Side-chain replacements in a minibinder against thioredoxin

The target was thioredoxin from Pseudomonadota: MSSNLIVHATDATFEQDVLKSDVPVLLDFWAPWCGPCKMIAPILDEVAAEFEGRLKVVKVNIDENEQTPSQFGVRGIPTLMVFKDGQNVATKVGALAKGQLVAFVNASI

The starting design was a helical minibinder of 73 residues: SNAEHFYYLMRFENIMYEELKDRLSHDEMFEAFQKFQERFERYRRSMSPREVFRRLRRDFREYLRERGLRFRR

In silico complex, binder last:
């Protein structure tokens, strides 16, 4: 059940994918070696589908992109952030169950 | 520092994931992660990064024992 709704941003595309997005963004900083990141990946697919048109879900692989994690002070993964009008308005470090993630998004948009 | 605390949280969560995968349901694993994230936030207010890491590992050993589990190897 792959989701084509997930945007995979890079350091080069981050501004366009996240900061200049027309809708709020749920941003996930992750890496392939991160077990908890793998746990939440299918939940992110579900949230992307449920919030289609109201939220853009973006992932940044920290192994492949060094500038963006540094810019936002990311030191642990997964790190979830909500961006609204180019501003980081909420941050949560660590894996979340689906209900918690939905609540985190709804409180922030 | 905040960065060092979160580095140790990441290390601890990977230990938890490896110990619990295939032993607990998905829901049970998320409950465990939430429980230890709450403890991390409490402990880091007054403990160094290494102290927090040691305390979380000690708590996790007890968590496993309560469920009849032990660390693998």
């Amino acid at each position: 059940m792959s989701s084509n709704l997930i945007v995979h941003a890079t350091d080069a595309t981050f501004e366009q994918d996240v900061l200049k997005s027309d809708v709020p963004v749920l941003l996930d900083f992750w890496a392939p070696w991160c077990g908890p990141c793998k746990m939440i990946a299918p939940i992110l697919d579900e949230v992307a589908a449920e919030f289609e048109g109201r939220l853009k879900v973006v992932k940044v692989n920290i192994d492949e992109n060094e500038q963006t994690p540094s810019q936002f002070g990311v030191r642990g993964i997964p790190t979830l952030m909500v961006f609204k009008d180019g501003q980081n308005v909420a941050t949560k470090v660590g894996a979340l169950a689906k209900g918690q993630l939905v609540a985190f998004v709804n409180a922030s948009i | 520092s905040n960065a060092e605390h979160f580095y140790y949280l990441m290390r601890f969560e990977n230990i938890m994931y490896e110990e619990l995968k295939d032993r607990l349901s998905h829901d049970e694993m998320f409950e465990a992660f939430q429980k230890f994230q709450e403890r991390f936030e409490r402990y880091r207010r007054s403990m160094s990064p290494r102290e927090v890491f040691r305390r979380l590992r000690r708590d996790f050993r007890e968590y496993l024992r309560e469920r009849g589990l032990r660390f693998r190897r």

The site lay around the target's active-site cysteines. It took in Trp33, the helical stretch from Gly35 to Ile43, the loops from Arg75 to Pro78 and from Gly94 to Ala97, and nearby Val93 and Gln100. All structures and binding changes here were computed from predicted interfaces, and none was measured.

The first variant, Y17Q+M29W+F30I, altered the first two helices of the starting design, which had no reliable placement on the target and so no assignable contacts. Predicted binding was weaker. The variant could not be placed reliably either, leaving the result unexplained.

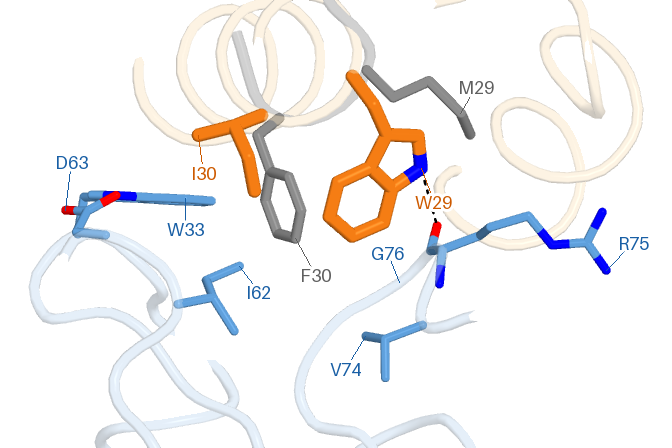
F30I and M29W are shown near target Trp33, Arg75 and Gly76, with old side chains gray, new ones orange and target residues blue. Throughout, dashed lines are the polar contacts of just the one model drawn; the text goes by what most predictions agree on, which may be fewer bonds.

E13W+N14V made two polar positions in the binder's first helix hydrophobic, again with no known contacts to start from. The pair was computed to be unfavorable, and the binder's position remained uncertain.

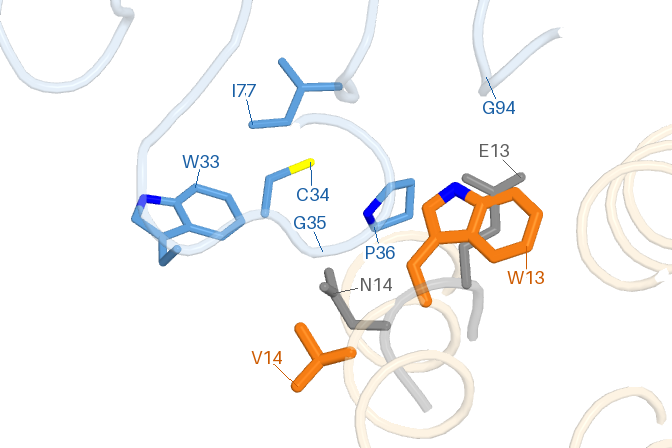
E13W and N14V are shown with target Trp33, Pro36 and Ile77.

N14L+Q37R replaced an amide side chain in each of the first two helices of the same unplaced design. It was predicted to improve binding and became the running best. The binder now took a defined position, with its Leu14 against target Lys38, while its Arg37 found no consistent partner. Leucine may suit the hydrocarbon stem of that lysine, though the two replacements were not tested separately.

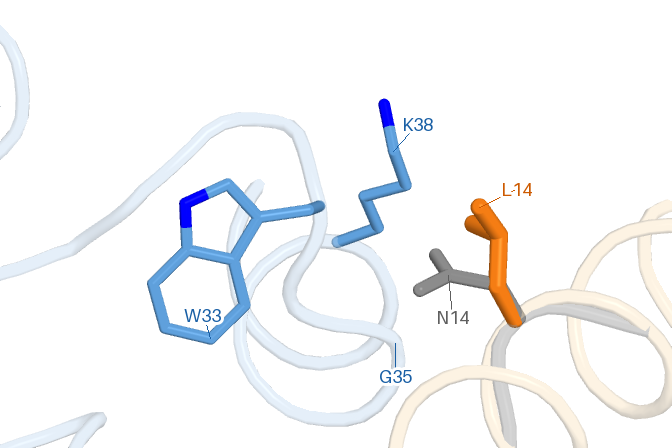
N14L is shown beside target Trp33, Gly35 and Lys38.

L14N+M29V changed binder Leu14, which lay against target Lys38, and binder Met29, which touched target Met39. Predicted binding weakened. The complex was no longer well defined, perhaps because a polar side chain and a shorter one together offered less nonpolar contact.

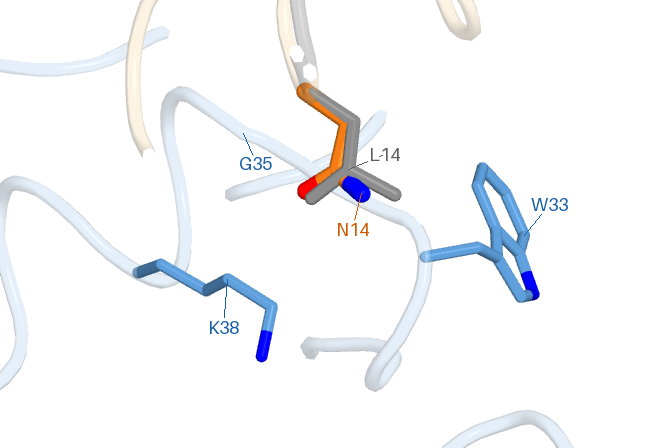
L14N is shown with target Trp33, Gly35 and Lys38.

Y17L+F30Y altered two of the binder's aromatic residues. Tyr17 had rested on target Lys38 and Met39, and Phe30 on target Met39, Ala95, Leu96 and Ala97. The change was computed to be strongly unfavorable, and no dependable arrangement emerged. Leucine may have lacked the reach of tyrosine, or the added hydroxyl at position 30 may have been costly against a nonpolar patch.

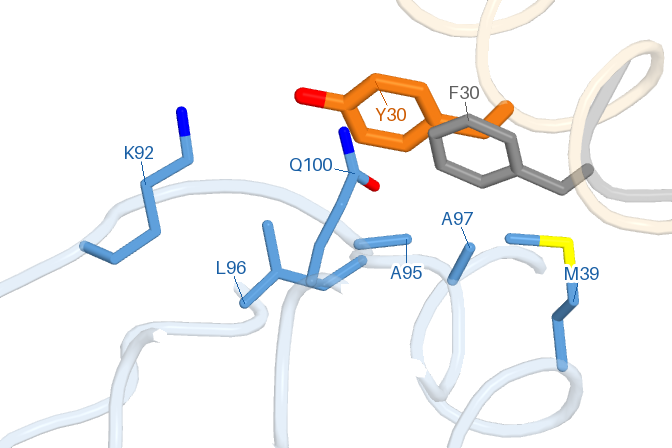
F30Y is shown among target Met39, Ala95, Leu96 and Ala97.

F30I+R45E+L64M replaced the same Phe30, along with binder Arg45 and Leu64, neither of which touched the target consistently. Predicted binding was stronger, and all three replacements were carried forward. Ile30 kept contact with target Leu96 and Ala97, while Glu45 and Met64 had no regular partners. The binder shifted: its Phe6 reached target Gly76, its Tyr17 reached Gly35, and its His26 hydrogen-bonded to the Met39 backbone, while its Leu14 drew away from Lys38. The smaller side chain at position 30 plausibly allowed this reseating, although the other replacements may have contributed.

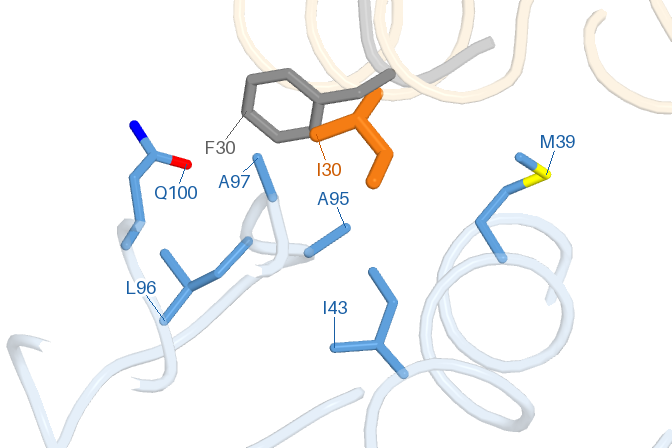
F30I is shown with target Met39, Ile43, Leu96 and Ala97.

E13W+D27F put aromatic rings in place of binder Glu13, which lay against target Pro36, and binder Asp27, which only grazed target Ala97. This was predicted to impair binding severely. The binder lost its defined position, possibly because tryptophan was too bulky beside the proline.

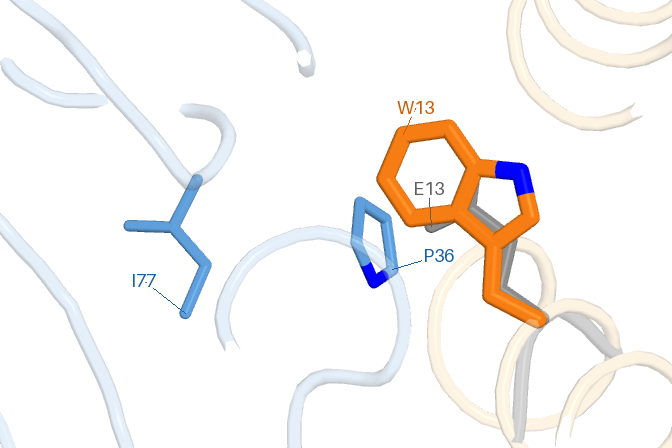
E13W is shown near target Pro36 and Ile77.

Y17E+F33L changed two binder rings that covered the target helix, Tyr17 at Gly35, Lys38 and Met39, and Phe33 at Gly35, Pro36 and Met39. Predicted binding was much weaker, and the new contacts could not be assigned. Glutamate can pair with lysine, but any such attraction apparently failed to make up for the lost aromatic surface.

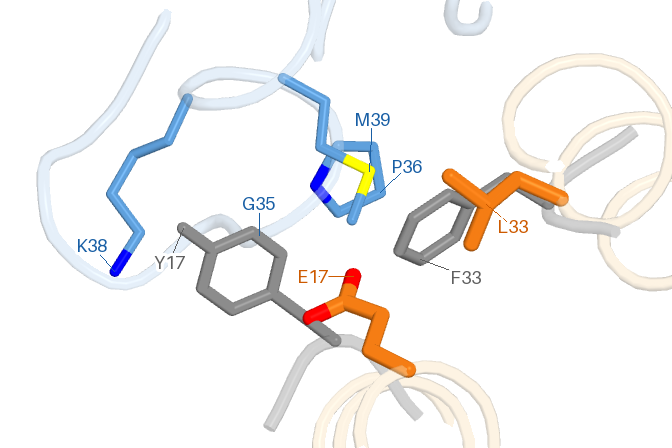
Y17E and F33L are shown with target Gly35, Pro36, Lys38 and Met39.

H26F+M29Y replaced two binder residues that touched target Met39. His26 also hydrogen-bonded to that residue's backbone and contacted target Ile43. The variant was computed to be highly unfavorable and could not be placed with confidence. Phenylalanine cannot make the histidine's hydrogen bond, and tyrosine may have crowded Met39.

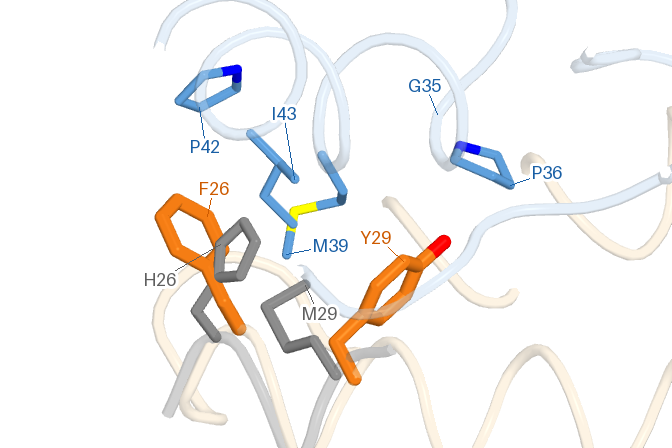
H26F and M29Y are shown near target Met39, Pro42 and Ile43.

M10L+I30F altered binder Met10, which lay on target Trp33, and binder Ile30, which met target Leu96 and Ala97. It was predicted to impair binding. Leu10 still touched Trp33, Phe30 recovered its broader footprint, and binder Leu14 returned to target Lys38. However, the binder lost the Phe6 contact with Gly76, the Tyr17 contact with Gly35 and the His26 hydrogen bond. This reversal suggested that a ring at position 30 gained local contact at the expense of the overall fit.

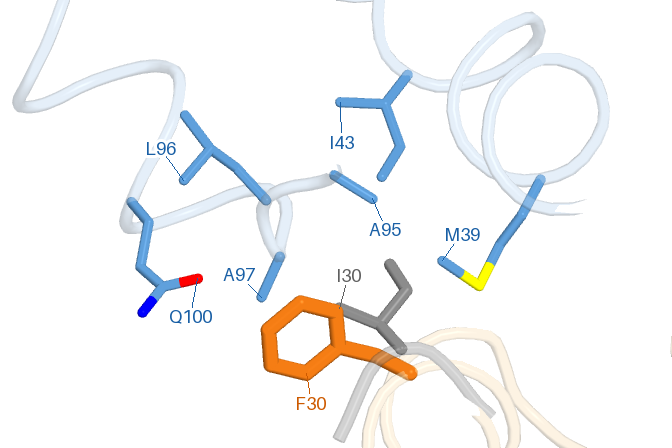
I30F is shown with target Met39, Ala95, Leu96 and Ala97.

I30F+R37F paired the same replacement of Ile30 with one at binder Arg37, which in the running best hydrogen-bonded to the backbone of target Ile77. Predicted binding was far weaker, with no trustworthy placement. The drop exceeded that of the previous Phe30 variant, so losing the arginine's hydrogen bond probably added to the cost.

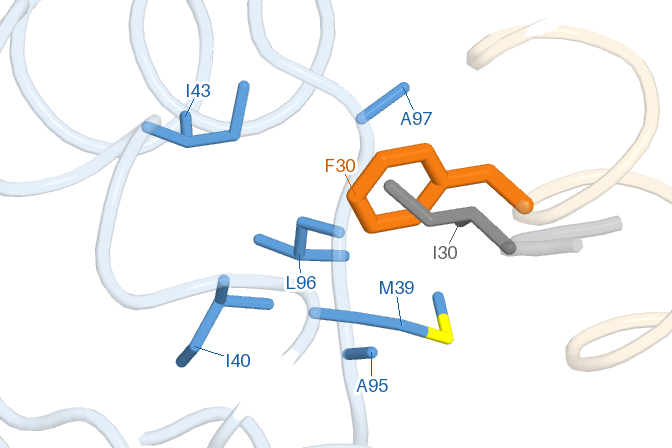
I30F is shown among target Met39, Ile40, Ile43 and Leu96.

M29V+R44A shortened binder Met29, which touched target Met39, and binder Arg44, which had no lasting target contact. The pair was computed to be strongly favorable and gave the new running best. Val29 still touched Met39 and Ala44 had no regular partner, so the contacts did not explain the gain. A compact valine may have fitted better, but M29V had also been part of an unfavorable pair, and the removal of Arg44 could have mattered as much.

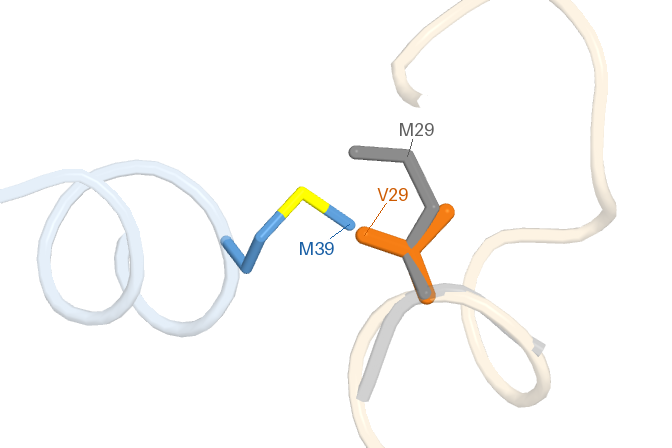
M29V is shown beside target Met39.

N2D+L14N changed two lightly engaged binder residues: Asn2 brushed target Arg75, and Leu14 brushed target Trp33 and Lys38. Binding was predicted to be weaker. Asp2 remained only marginally in touch with Arg75. Asn14 formed hydrogen bonds to the backbone of target Trp33 and Gly35, while binder Ile30 lost a contact with target Met39 that the running best had. The new bonds may not have repaid the cost of taking an amide out of water.

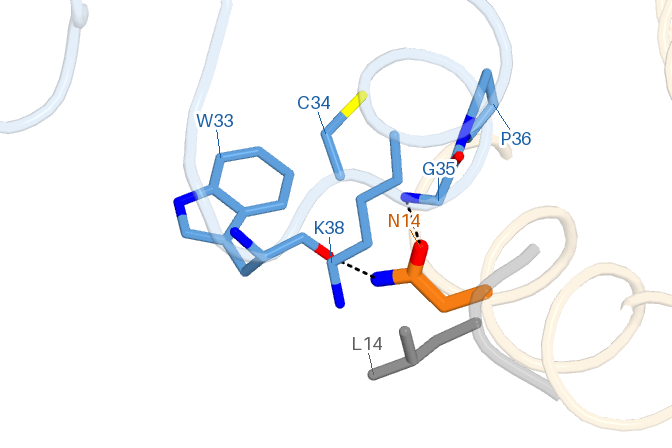
L14N is shown with target Trp33, Gly35, Pro36 and Lys38.

L14N+Q34E+R37F replaced Leu14 again, together with two of the binder's hydrogen-bonding residues. Gln34 had bonded to target Gln100 and the Ala95 backbone, and Arg37 to the Ile77 backbone. The set was predicted to impair binding greatly and left the binder's position unresolved. Neither a charged glutamate nor a phenylalanine side chain can donate a hydrogen bond, which likely mattered, though no single replacement could be blamed.

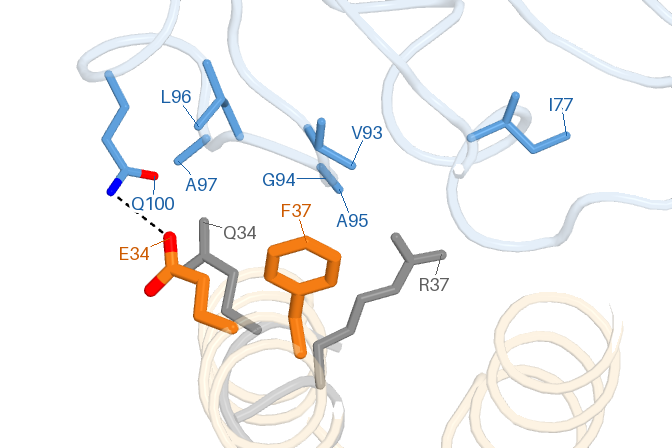
Q34E and R37F are shown near target Ile77, Ala95 and Gln100.

E13V+Y17L+D27V put aliphatic side chains at three binder positions. Glu13 had contacted target Pro36, Tyr17 had covered Gly35, Lys38 and Met39, and Asp27 had skimmed Ala97. The result was computed to be very unfavorable, and no reliable complex was obtained. As with the earlier Y17L variant, leucine may have been a poor substitute for the ring.

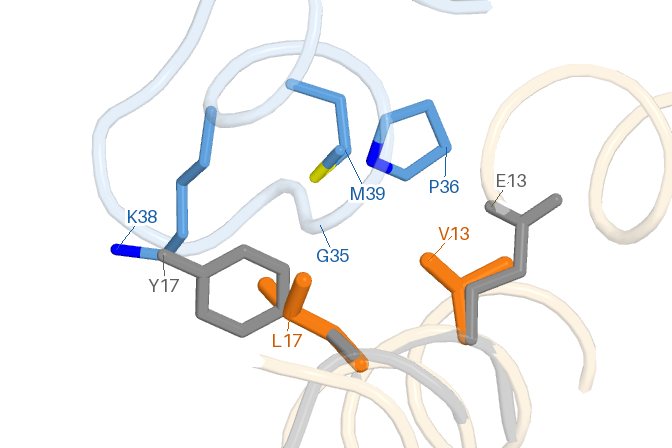
Y17L and E13V are shown with target Gly35, Pro36, Lys38 and Met39.

N2H+E13Q+Y17Q placed polar residues at binder Asn2, at the edge of target Arg75, and at binder Glu13 and Tyr17, both on the target helix. Predicted binding fell sharply. His2 lay against Arg75 and hydrogen-bonded to it, and Gln13 kept target Pro36, but Gln17 reached only Gly35. Binder Ile30 also lost target Met39, and binder Arg37 lost its bond to Ile77. The gain at the periphery seemingly could not offset these losses around the center.

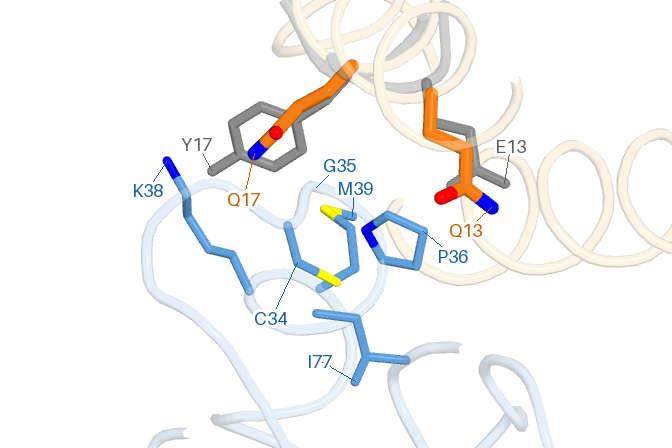
Y17Q and E13Q are shown near target Gly35, Pro36, Lys38 and Met39.

The best design overall was the one reached with M29V+R44A, carrying N14L+M29V+F30I+Q37R+R44A+R45E+L64M relative to the start. Its predicted binding was far stronger than that of the starting design, and its interface was modelled with confidence.

Its sequence was: SNAEHFYYLMRFELIMYEELKDRLSHDEVIEAFQKFRERFERYAESMSPREVFRRLRRDFREYMRERGLRFRR

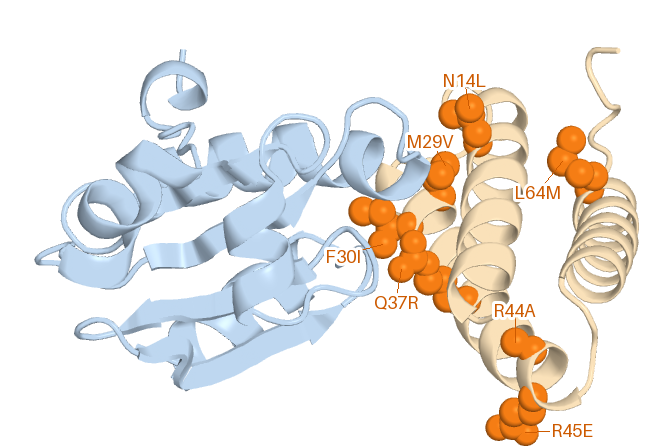
The whole final complex is shown with the target pale blue, the binder pale orange and the side chains that differ from the start as orange spheres.

The predictions favored nonpolar cover over target Gly35, Pro36, Lys38 and Met39, supplied by aromatic binder residues Tyr17 and Phe33. Beside them, compact Val29 and Ile30 met target Met39, with Ile30 extending to the loop from Ala95 to Ala97. Binder Phe6 lay on target Gly76 and Ile77, Met10 on Trp33 and Glu13 on Pro36, while designs with leucine at position 14 fared better than those with asparagine. The favored interface also had polar side chains bonding to the target's backbone, from binder His26 to Met39, Gln34 to Ala95 and Arg37 to Ile77.

The predictions argued against removing the binder's Tyr17 or those hydrogen-bonding groups, and against aromatic bulk at its positions 13, 29 and 30. Because every variant combined replacements, these preferences remained inferences from combinations.